The target is a bacterial NADP-dependent oxidoreductase domain-containing protein.

Target sequence: MSRRHPDASVSLGLGLLSIGRAWGYRQGEPPPVRDALDLLDHAVARGIRFFDTAPAYAASEQIFGHFLKSQGADAAKLTVSTKMGEHWDADRQSGFVDHSYEALCRSLDRSLELLGRIDVLQIHKATVEALASKDVARAIDYARSTGITKIGASIADLGAARMACGSGWFSHIQFPYNRLSEALEPAFGMARQARMTVLVNRPFAMGQLIHDASADAADALPEALGFVLRQPFKGVILTGTRSKRHLDESVAAFEQATQAGPRS

Starting binder sequence: SEKLENFKKFLERIIELLKKYIKEGGDEEDKELAEKLKEKFMELLEKFQENRGYMIVFVDFLEKNGFDAPKVFKLMIKLIEKEEKF

Backbone model:
């Protein structure tokens, strides 16, 4: 039975890659912190409650931490999700993967310092090899000792999805899914059977699904979100932007897509 | 705990797939691994009472019994995929 308002099974969230990284030759100039904070404030005003960041997103955790502090007691209404296992090298301006116990713990300690609170901690780049790693298992135990109870896996292949969903080790799983990239479609069923929360990223294929800005653009966003919403999951569709206008468009498209109901 | 119970159910499923593979499978090296894993997973189920990070308990168990954990995970994936038929 469809509901007139979005139900609690799937919500729209914000991925914070876009506020953390510089762009092009102009990419050596990150957006002003004031503009990033304004976008975050606008997202909350539009009803966004789930925020997904990572150490690999450069300044993203630091900016979001500052925002959380500015929210005072209202910060408790937000869900803070971050990751460990892919980290940022500021000198090289690039991410790198390191699943060693020491790197994971150092990354988590830094994330806790910057954010103050983590509601969901994900293993970033969680391959089968990472999931089979004693170092990762030890780092998860360390994370629990700091009070974090919701552990997730951000995966990119079905083997990793099977292990994450079948093991009972994780409460959350994140993966890309869109009309141009359907390879991980079976993971929705695996996660549902395991009663896990799903975080879907790249619903617009990094913009490819909305590239045509002519008459098709008005339908492209709701159709892209509708494609994801047809899958049987509980969780969050993560969108990303630096622009309040694009965020408004995504929110409106999500509302439209959730009101369309299932295809006959 | 629900997570512990889900992990036990997962192991029980894997044990049944290992039994089937031993009976019907082709690759002799994988059959030898499957026999050893079946025996050890049945032992693990009997004594598994850990309420802390059972992920580290499982990986540590594999290593202490001389298994290559990534290879075991890959075999487990292979068995599940064969059973499910795409």

All structures and binding outcomes described here are computed, and none is measured.

## Trial 1: M55H

The binder mutation M55H outperforms the starting design in silico. Methionine lies against the target's L131, V136, A137, I140 and W169. Histidine keeps these contacts except V136 and adds a hydrogen bond to the L131 backbone. Its ring probably suits this site by covering nonpolar surface while satisfying a polar main-chain group. This design becomes the incumbent.

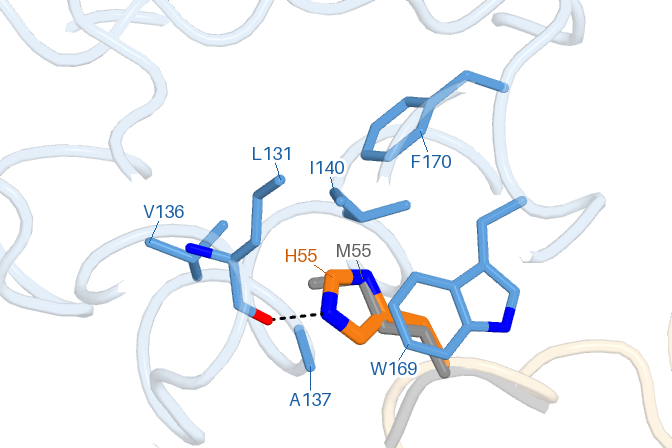
M55H near target L131, V136, A137, I140, W169 and F170, with the old side chain gray, the new one orange and target residues blue. Each close-up shows one of several predicted models, with close polar atoms joined by dashes; the description keeps to bonds found in a majority of the models.

## Trial 2: E63N

With E63N, predicted affinity is essentially unchanged. The glutamate on binder helix 3 forms a salt bridge with target K134, whereas the shorter, neutral asparagine only grazes that lysine. This charge pair appears dispensable, and the incumbent stands.

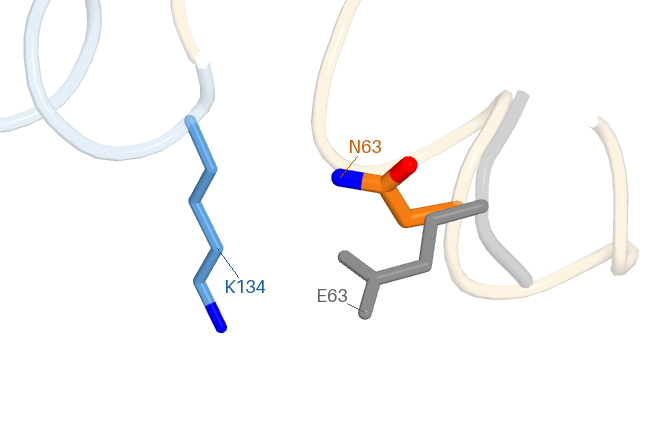
E63N beside target K134.

## Trial 3: F58M

Predicted affinity falls sharply with F58M. The phenylalanine on binder helix 3 rests against target W169, and the mutant yields no reliable model of the complex. A flexible methionine may be a poor substitute for a rigid aromatic ring beside the tryptophan. F58 is retained.

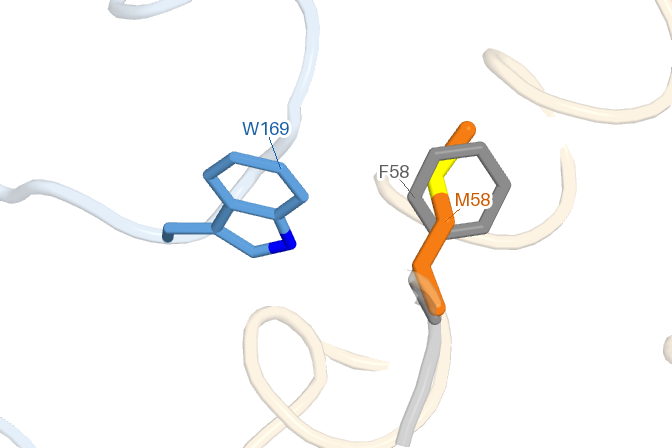
F58M beside target W169.

## Trial 4: H55L

H55L is expected to hurt binding severely. Leucine cannot make the histidine's hydrogen bond to target L131, and the mutant cannot be placed with confidence. Since the starting methionine also lacks that bond, shape may matter too: branched leucine could fit poorly among target L131, A137, I140 and W169. H55 stays.

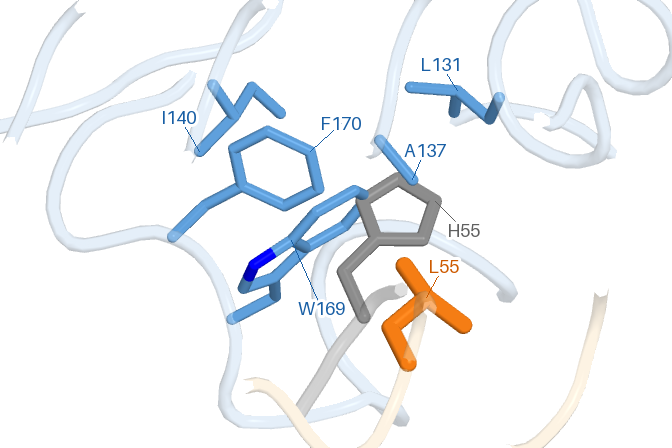
H55L among target L131, A137, I140, W169 and F170.

## Trial 5: I77A

I77A outperforms the incumbent in silico and replaces it. On binder helix 4, isoleucine touches target V128, G159 and M163, while alanine reaches only M163. Binder I80 gains contact with target R162, although binder F73 leaves target V128 and binder E2 loses its salt bridge to target R195. The smaller side chain may let the helix settle more comfortably against the target.

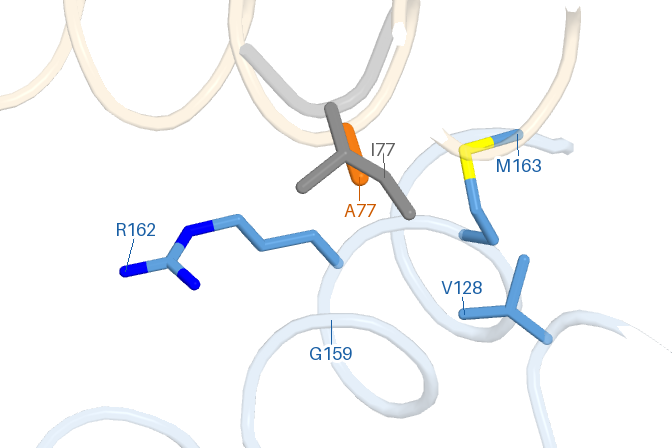
I77A near target V128, G159, R162 and M163.

## Trial 6: V59I

Predicted affinity falls with V59I, and the mutation is discarded. Valine and isoleucine on binder helix 3 both contact target A132 and K134, so the local contacts do not explain the decline. Farther away, binder E81 loses its salt bridge to target R162, perhaps because the added bulk shifts the binder slightly.

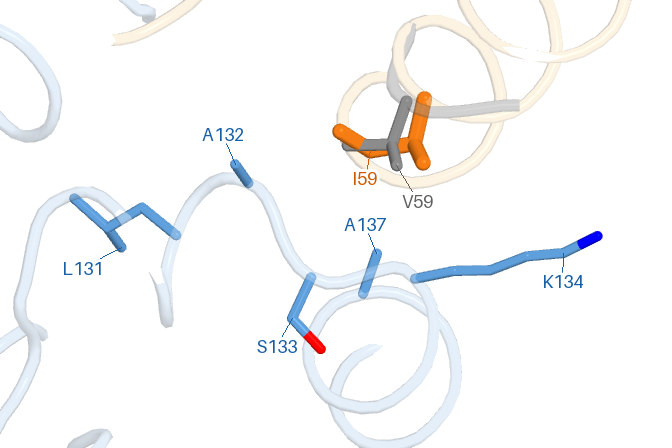
V59I near target L131, A132, S133, K134 and A137.

## Trial 7: I56G

I56G underperforms badly in silico. The isoleucine lies across target K134, A137 and R138, and with glycine no dependable binding mode emerges. Removing the side chain gives up nonpolar contact and may also loosen binder helix 3, since glycine favors helices poorly. The incumbent keeps I56.

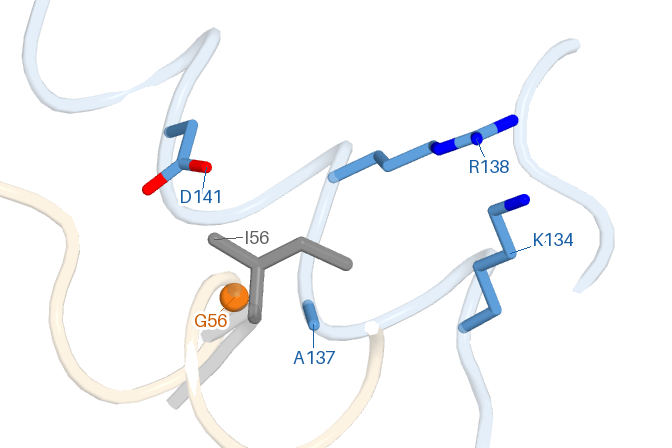
I56G near target K134, A137, R138 and D141.

## Trial 8: H55L

Tested on the incumbent that now carries A77, H55L again causes a steep fall in predicted affinity. Histidine here bonds to the target's L131 backbone and touches L131, A137 and W169, while leucine leaves the placement uncertain. The repeat suggests that hydrophobicity alone does not satisfy this site, and H55 remains.

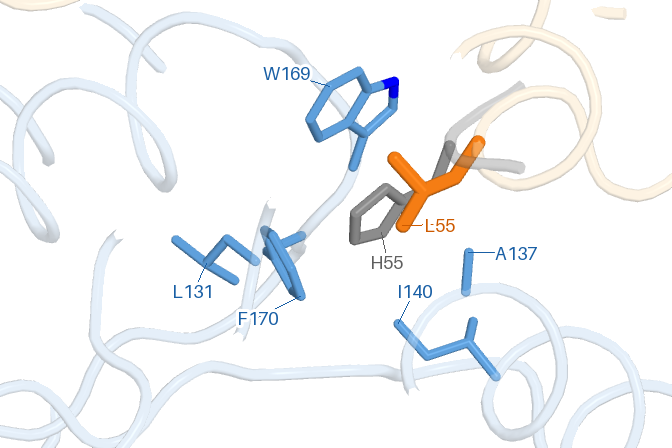
H55L surrounded by target L131, A137, I140, W169 and F170.

## Trial 9: A69E

A69E is expected to hurt binding greatly and is dropped. The alanine on binder helix 4 only brushes target A132, yet glutamate gives no trustworthy complex. So slight a contact explains little, though a larger, charged side chain might crowd the interface or disturb the binder's fold.

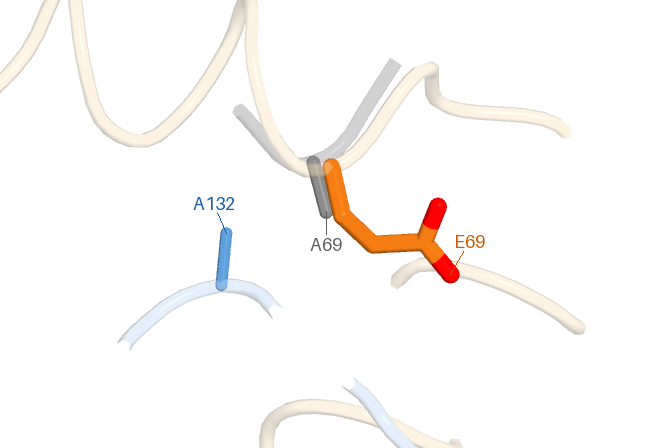
A69E beside target A132.

## Trial 10: E81M

Predicted affinity drops markedly with E81M. The glutamate on binder helix 4 lies along target R162 and forms a salt bridge with it, and the methionine variant has no well-defined position on the target. An acidic residue plausibly suits the surroundings of this arginine better than a nonpolar one. E81 is kept.

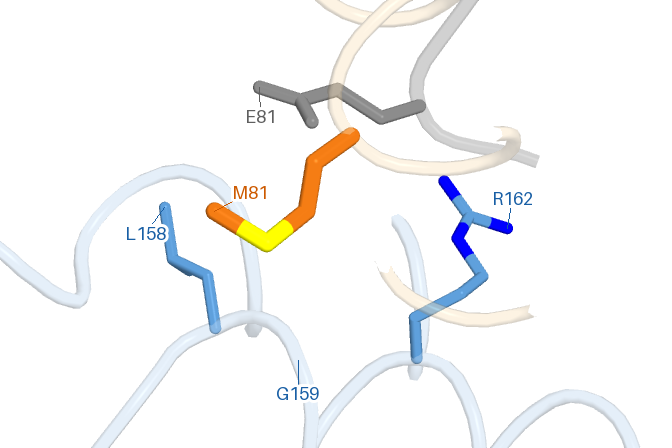
E81M near target L158, G159 and R162.

## Trial 11: G53N+I80L

G53N+I80L outperforms the incumbent by a wide margin in silico, and both mutations are carried forward. In a binder loop, G53 scarcely reaches target D141, whereas asparagine forms a hydrogen bond to the target's A137 backbone. On helix 4, leucine contacts target R162 as isoleucine does. The new bond is an attractive explanation, but neither mutation is tested alone.

Binder I56 also loses contact with target K134, and binder E81 loses its salt bridge to R162. That bridge is therefore unlikely to be the whole reason glutamate is preferred at position 81.

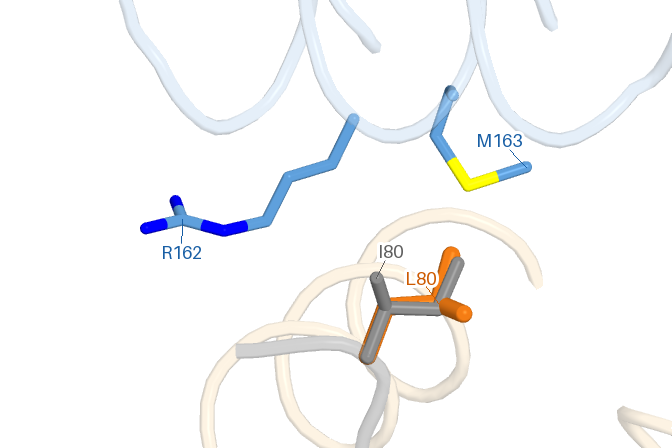
I80L beside target R162 and M163.

## Trial 12: F10D

F10D underperforms heavily in silico and is not adopted. The phenylalanine on binder helix 1 covers target G166 and S167, and the aspartate variant cannot be modelled convincingly on the target. These small residues probably leave room for a broad ring, whereas aspartate brings a charge with no evident partner and could also destabilize the binder.

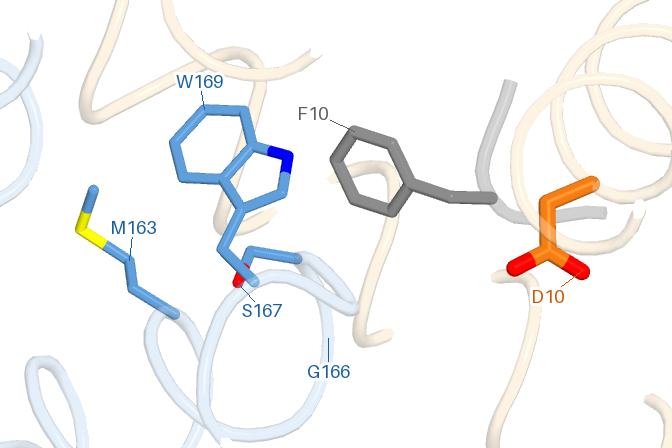
F10D near target M163, G166, S167 and W169.

## Trial 13: K3R+P70V

K3R+P70V leaves predicted affinity about level, so the incumbent is unchanged. At binder position 3, arginine, like lysine, places a positive charge near target R144. On helix 4, proline touches target A132, while valine touches E129 instead. Binder V59 also loses contact with A132. The mutations may each matter little, or their effects may cancel.

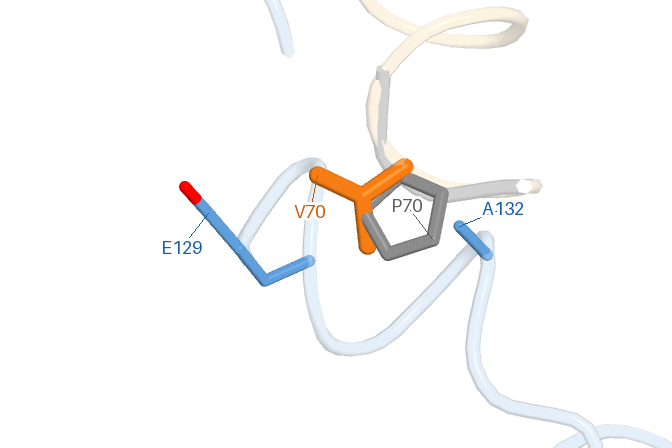
P70V near target E129 and A132.

## Trial 14: K3R

K3R alone performs on a par with the incumbent in silico and is set aside. The lysine sits near the like-charged target R144, while arginine here makes no consistent target contact. Binder V59 again leaves target A132, so that change does not require P70V. Together, the two trials suggest that both mutations are roughly neutral.

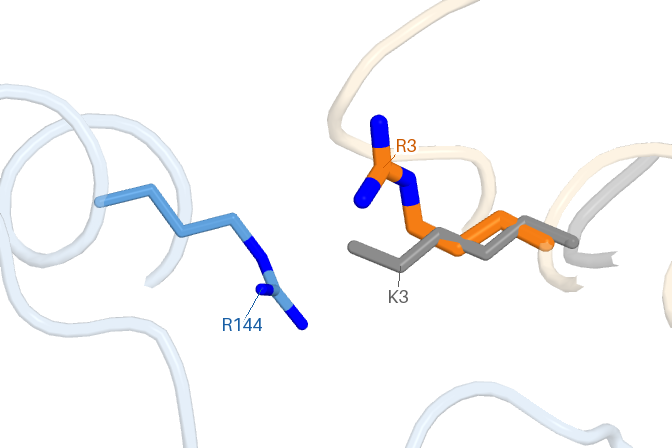
K3R near target R144.

## Trial 15: N53Q

Predicted affinity falls steeply with N53Q. Glutamine, longer by one methylene group, loses the asparagine's hydrogen bond to the target's A137 backbone and rests against target D141 instead. Binder F7 gains contact with target W169, while binder E63 loses its salt bridge to target K134. The loop seems to favor an amide of just the right reach, and N53 is retained.

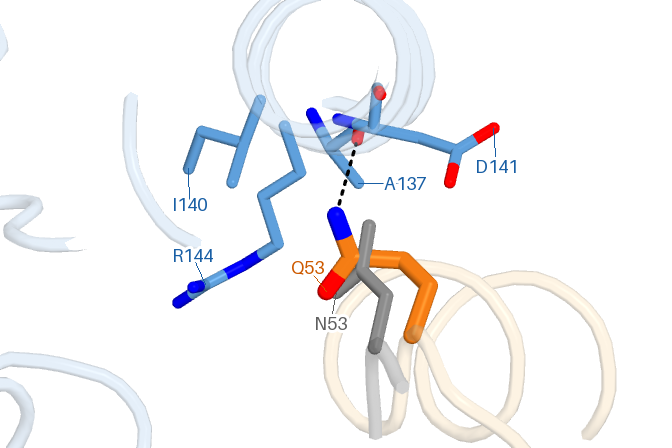
N53Q near target A137, I140, D141 and R144.

## The final design and the target's preferences

The best design comes from trial 11 and carries G53N+M55H+I77A+I80L. It far outperforms the starting binder in silico, and its interface is predicted with confidence.

Final binder sequence: SEKLENFKKFLERIIELLKKYIKEGGDEEDKELAEKLKEKFMELLEKFQENRNYHIVFVDFLEKNGFDAPKVFKLMAKLLEKEEKF

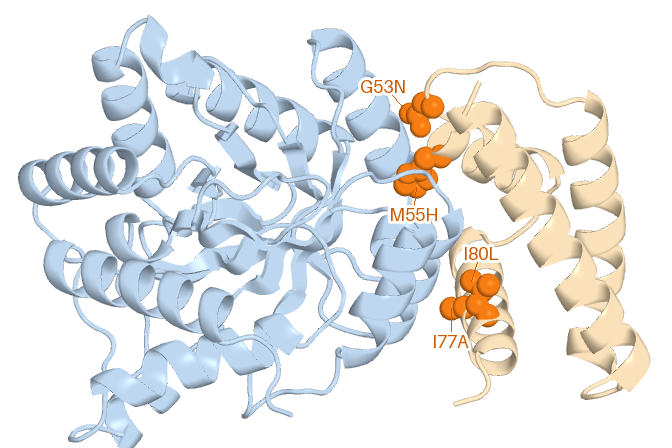
The whole final complex, with the target pale blue, the binder pale orange and the side chains that differ from the start as orange spheres.

The predictions favor a binder that covers the target's nonpolar surface around L131, A137, M163 and W169 while making hydrogen bonds to its backbone. Histidine at binder position 55 reaches the main chain of target L131, and asparagine at 53 reaches that of A137. Aromatic rings are preferred at binder position 58, against target W169, and at 10, over target G166 and S167. Binder F73 also spans the nonpolar surface, although it is never varied.

Side-chain size appears to matter in both directions. The models favor the bulk of isoleucine at binder position 56, but valine at 59 and alanine at 69 and 77. Leucine at 80 accompanies a large predicted gain, with its own share unknown.

Among the charged residues, glutamate is preferred at binder position 81, beside target R162, while position 63 tolerates asparagine. Binder R52, D60, K74 and E84 pair with target D141, K134, E129 and R162, respectively, but their importance is untested. The predictions argue against acidic residues at binder positions 10 and 69, glutamine at 53, leucine at 55, glycine at 56, added bulk at 59, and methionine at 58 or 81.